The starting design was a nanobody modelled against the 16S rRNA (guanine(966)-N(2))-methyltransferase RsmD from Alicyclobacillus.

Target sequence: MRVIAGKWKGHSLQAPKGRDTRPTTDRVKESMFNLLPHQLEGDIVVDLFAGSGALGIEALSRGAKRAVFVDADRRAFNVVRENLTKLDALAQATVWSLDWRRAVAKLSAEVPDVDWVFLDPPYDKALWEPVAMALAEHVQIHGGIVCETPKHHTLPPDMGGFVQVKYKVYGDIAVSVYQPQN

Starting nanobody, numbered sequentially along the chain: EVQLVESGGGVVQPGGSLRLSCAASGFILSDTFNYWYRQAAGIERELIASISDEGVTNYVDSVKGRFTISRDNSENTMYLQMNSLRAEDTGLYYCTALKVPDPSDLEGLIFYWGQGTLVTVSS

The nanobody sat on a largely helical surface. CDR1 covered target Ala105, Lys106, Ser108 and Ala109, while CDR2 hydrogen-bonded to target Ala109 and Glu110 and formed salt bridges with Arg102 and Lys106. CDR3 met target Arg101 through backbone hydrogen bonds and placed leucines against Val104, Ala105 and His138. All structures and outcomes described here were computed, and none was measured experimentally.

## Trial 1

F33M/Y35Q/V56I/P101G altered all three loops. Binder Phe33 had covered target Ala105, Lys106 and Ala109, Tyr35 had hydrogen-bonded to Ser108, and Val56 and Pro101 had touched Glu110 and Arg101, respectively. The predicted effect was positive, and the variant became the current lead.

Met33 and Ile56 kept their predecessors' contacts, and Gln35 bonded to the target Ser108 backbone. Gly101 made no steady contact, and binder Asp105 and Glu107 lost their bonds to target Arg101. A better fit along the helix may have outweighed these losses, but no substitution was isolated.

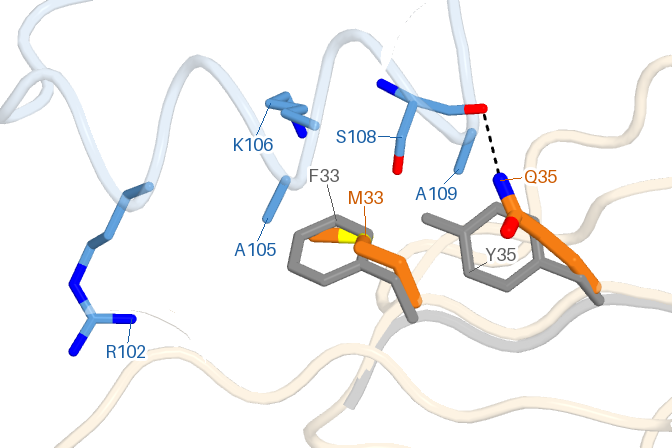
F33M/Y35Q near target Ala105, Lys106, Ser108 and Ala109, with old side chains gray, new ones orange and target residues blue. Throughout, dashed lines are the polar contacts of just the one model drawn; the text follows the consensus of the predictions, so the two can differ.

## Trial 2

S52D/N58S/V100S replaced Ser52, which hydrogen-bonded to target Glu110, Asn58, which bonded to the target backbone at Ala109 and Glu110, and Val100, which rested against target Arg101 and Arg102. The combination was predicted to be severely damaging. No reliable binding arrangement emerged; repulsion between binder Asp52 and target Glu110 was one plausible cause.

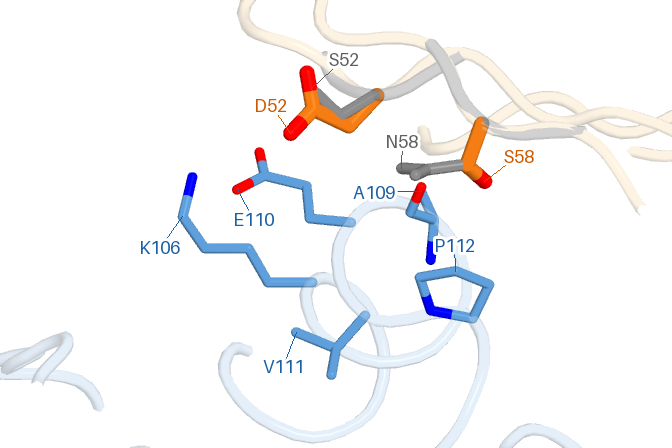
S52D/N58S overlaid on the earlier pose, near target Ala109, Glu110 and Pro112.

## Trial 3

Before E54L/I56T/L98Y/F111Y, Glu54 formed a salt bridge with target Lys106, Ile56 touched target Glu110, and Leu98 and Phe111 both met target His138. By the model, the variant was far less likely to bind. Its placement was uncertain, though tyrosine may have been too bulky for the space Leu98 filled.

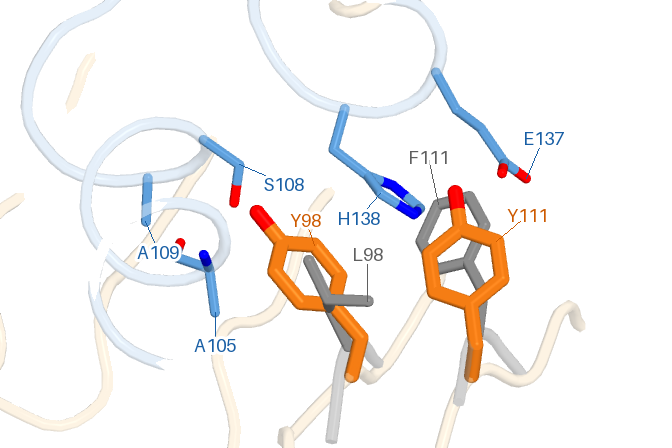
L98Y/F111Y overlaid on the earlier pose, near target Ala105 and His138.

## Trial 4

N58R/L98F/V100T changed the asparagine bonded to the target backbone, the leucine against target Ala105 and His138, and the valine against target Arg101 and Arg102. The predicted effect was strongly negative. The nanobody could not be placed confidently, perhaps reflecting lost hydrogen bonds or crowding by the larger side chains.

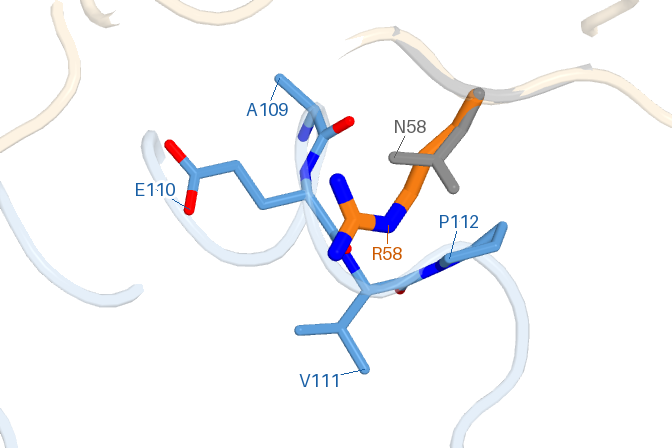
N58R overlaid on the earlier pose, near target Ala109, Glu110 and Pro112.

## Trial 5

E54N/E107Y/F111R replaced Glu54, paired with target Lys106 but close to target Glu110, along with Glu107, which had no steady partner, and Phe111, which lay against target His138. This set was predicted to be advantageous and became the current lead.

Binder Tyr107 now contacted target Met133, and Leu109 gained packing against target His138, while Asn54 and Arg111 only grazed the surface. The new nonpolar contacts and reduced repulsion near target Glu110 may both have helped.

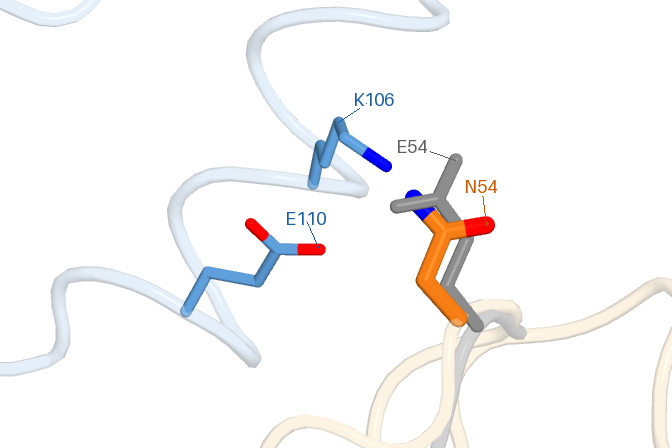
E54N beside target Lys106 and Glu110.

## Trial 6

S50A/D53I/V100T/L106R altered Ser50 on target Ala109, Asp53, by now paired with target Lys106, Val100 on target Arg101 and Arg102, and the lightly engaged Leu106. The model rated binding much less likely. The nanobody adopted a different pose, with Ile53 against target Val165, Lys166 and Tyr167 and Arg106 paired with target Asp43. Losing the original salt bridge may have contributed to the move.

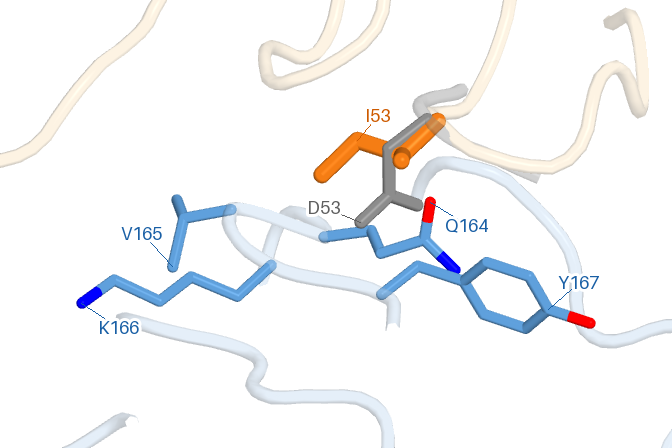
D53I near target Gln164, Val165, Lys166 and Tyr167, with the earlier binder overlaid on the new pose.

## Trial 7

I28T/K99R/D102P involved three residues without steady target contacts. The substitutions were predicted to be tolerated, with little net change, and were not carried forward. The Pro102 backbone gained a hydrogen bond to target Arg101, while Thr28 and Arg99 remained unengaged.

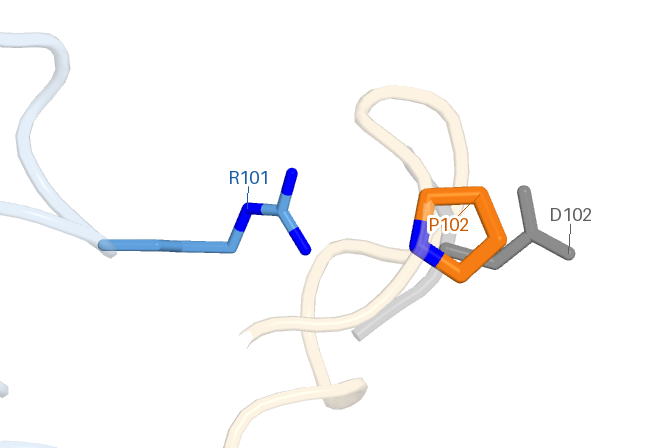
D102P beside target Arg101.

## Trial 8

I56F/P103E/Y107D/R111S replaced Ile56 on target Glu110 and Tyr107 on target Met133, plus two residues that brushed target Arg101 and His138. A large negative effect was predicted. Phe56 preserved its contact, but Asp107 had no steady partner, suggesting that loss of the tyrosine's packing contributed.

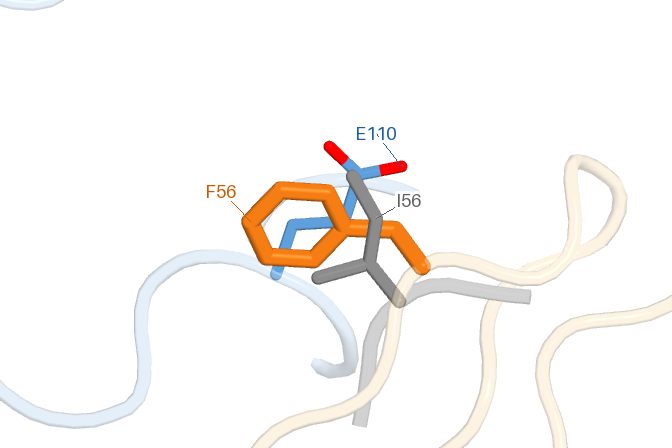
I56F beside target Glu110.

## Trial 9

D31E/N54D/I56R/Y107G changed the unengaged Asp31, Asn54 near target Lys106, Ile56 on target Glu110 and Tyr107 on target Met133. The variant was less likely to bind, by the model. Arg56 still touched target Glu110, and Asp54 restored the salt bridge to target Lys106. However, Asp54 also lay near the like-charged Glu110, and Gly107 made no steady contact; either could have offset the gain.

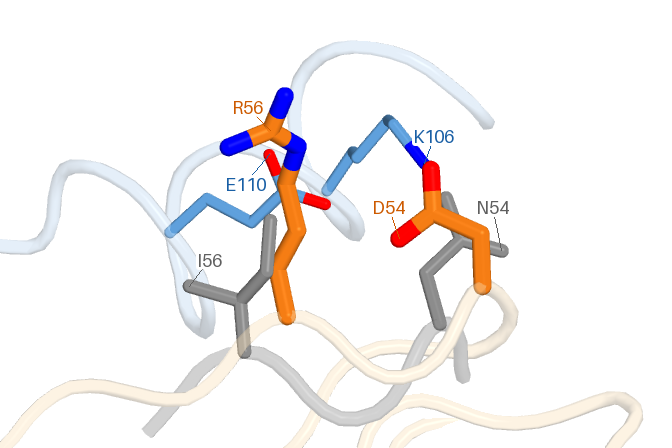
N54D/I56R beside target Lys106 and Glu110.

## Trial 10

S52G/D105N/G108Y/L109P affected Ser52, bonded to target Glu110, two residues skimming target Arg101, and Leu109, seated on target Val104 and His138. It was predicted to be highly damaging. No dependable pose was found, possibly because the substitutions removed a hydrogen bond and distorted CDR3.

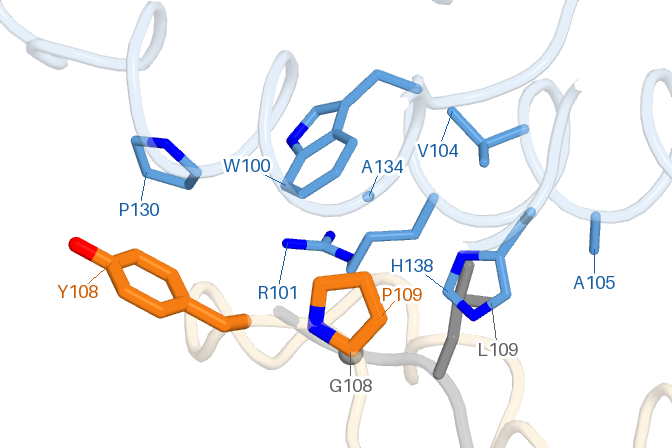
G108Y/L109P near target Arg101, Val104, Ala134 and His138.

## Trial 11

L98F/V100E/Y107M replaced the side chains lying on target Ala105 and His138, Arg101 and Arg102, and Met133, respectively. Predicted binding became far less likely, and the pose was unresolved. The neighbouring arginines might have suited a glutamate, but any attraction apparently failed to compensate for disturbed packing.

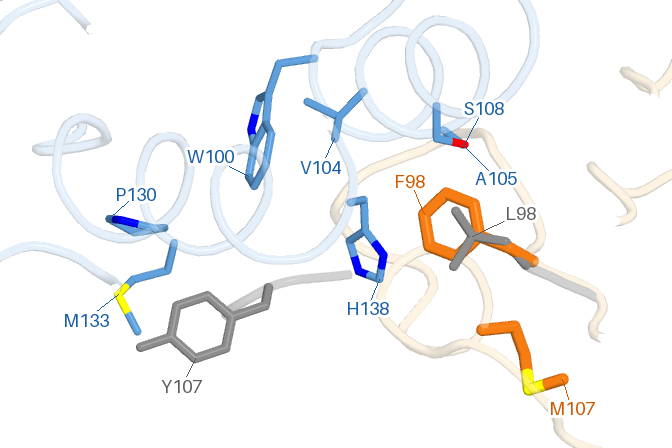
L98F/Y107M overlaid on the earlier pose, near target Ala105, Met133 and His138.

## Trial 12

S50A/D53Y/L98S altered Ser50 on target Ala109, the Asp53 salt bridge to target Lys106, and Leu98 on target Ala105 and His138. The predicted effect was sharply negative. Without a trustworthy pose, the combined loss of a charge pair and a hydrophobic contact remained a tentative explanation.

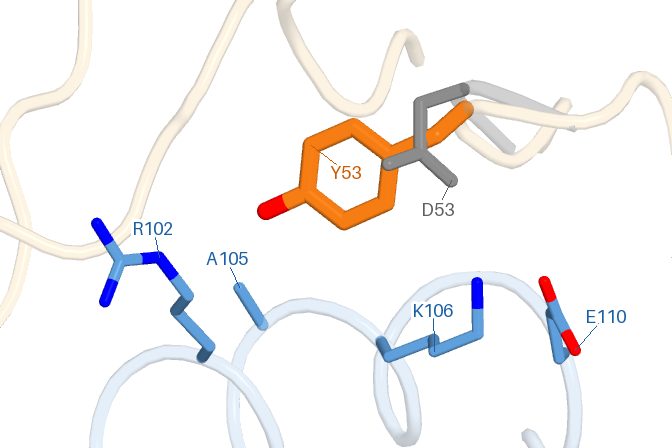
D53Y overlaid on the earlier pose, near target Arg102, Lys106 and Glu110.

## Trial 13

M33Y/S50M/L106M changed Met33 and Ser50, which both touched target Ala109, and Leu106, which grazed target Arg101 and Pro130. The set was predicted to be damaging. Tyr33 retained its contacts and Met50 additionally reached target Pro112, but binder Asp53 lost its salt bridge. The larger side chains may have nudged CDR2 out of position.

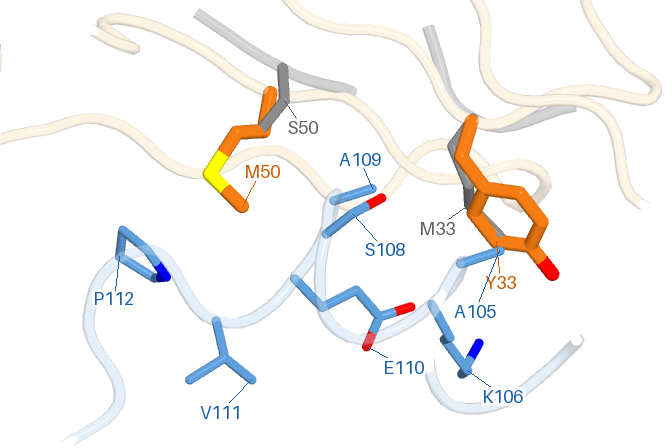
M33Y/S50M near target Ala105, Lys106, Ala109 and Pro112.

## Trial 14

I51M/D105Y/G108E/L109E replaced three residues in marginal contact with target Ala109 or Arg101, together with Leu109 on target Val104 and His138. By the model, this variant was much less likely to bind. It had no well-defined placement, consistent with the cost of putting a charge into a hydrophobic contact.

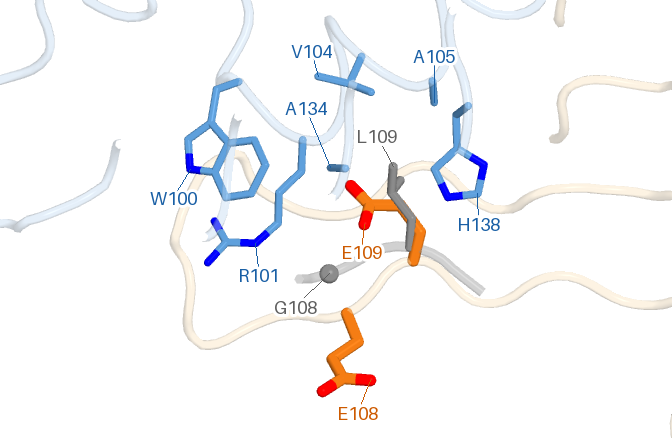
G108E/L109E overlaid on the earlier pose, near target Arg101, Val104 and His138.

## Trial 15

K99R/D102P/I110T changed three CDR3 residues that lacked steady target contacts. The predicted effect was positive, making this the current lead. The backbones of binder Gly101, Pro102 and Gly108 gained hydrogen bonds to target Arg101, although Arg99 and Thr110 stayed unengaged.

Trial 7 had shared K99R/D102P, so the difference lay in adding I110T or omitting I28T. An indirect effect on loop shape was plausible.

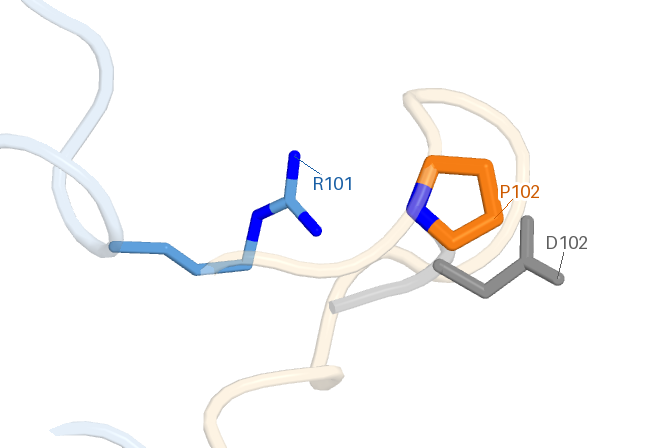
D102P next to target Arg101.

## Final design

The best design combined the substitutions of trials 1, 5 and 15. It had a confidently predicted interface and was, by the model, far more likely to bind than the starting nanobody.

Final sequence: EVQLVESGGGVVQPGGSLRLSCAASGFILSDTMNQWYRQAAGIERELIASISDNGITNYVDSVKGRFTISRDNSENTMYLQMNSLRAEDTGLYYCTALRVGPPSDLYGLTRYWGQGTLVTVSS

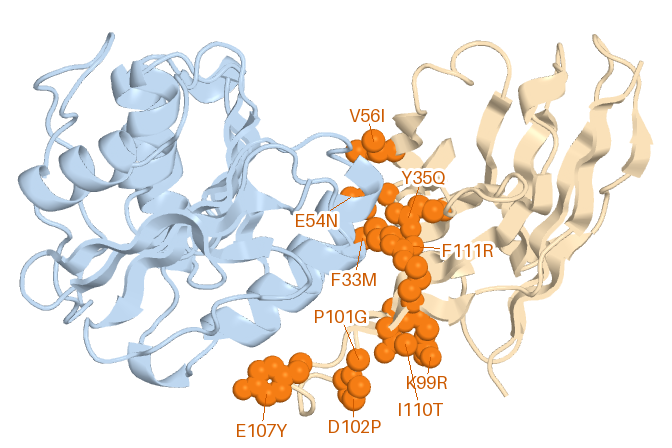
The final complex, with the target pale blue, the binder pale orange and side chains differing from the start as orange spheres.

The predictions favored nonpolar packing around target Val104, Ala105, Ala109 and His138, supplied by binder Met33, Leu98 and Leu109. Binder Val100 covered target Arg101 and Arg102, and the aromatic Tyr107 finally rested on target Pro130. Target Arg101 was best served by a CDR3 shape offering backbone hydrogen bonds.

Along target Ser108 to Glu110, the model preferred neutral hydrogen-bonding side chains, namely binder Gln35, Ser50, Ser52 and Asn58. It retained binder Asp53 opposite target Lys106, with a neutral residue at binder position 54.

The predictions favored avoiding extra acids near target Glu110, added bulk at binder positions 33 and 50, and the tested replacements of binder Leu98, Val100, Tyr107 and Leu109. Because substitutions always came in groups, each of these preferences remained an inference.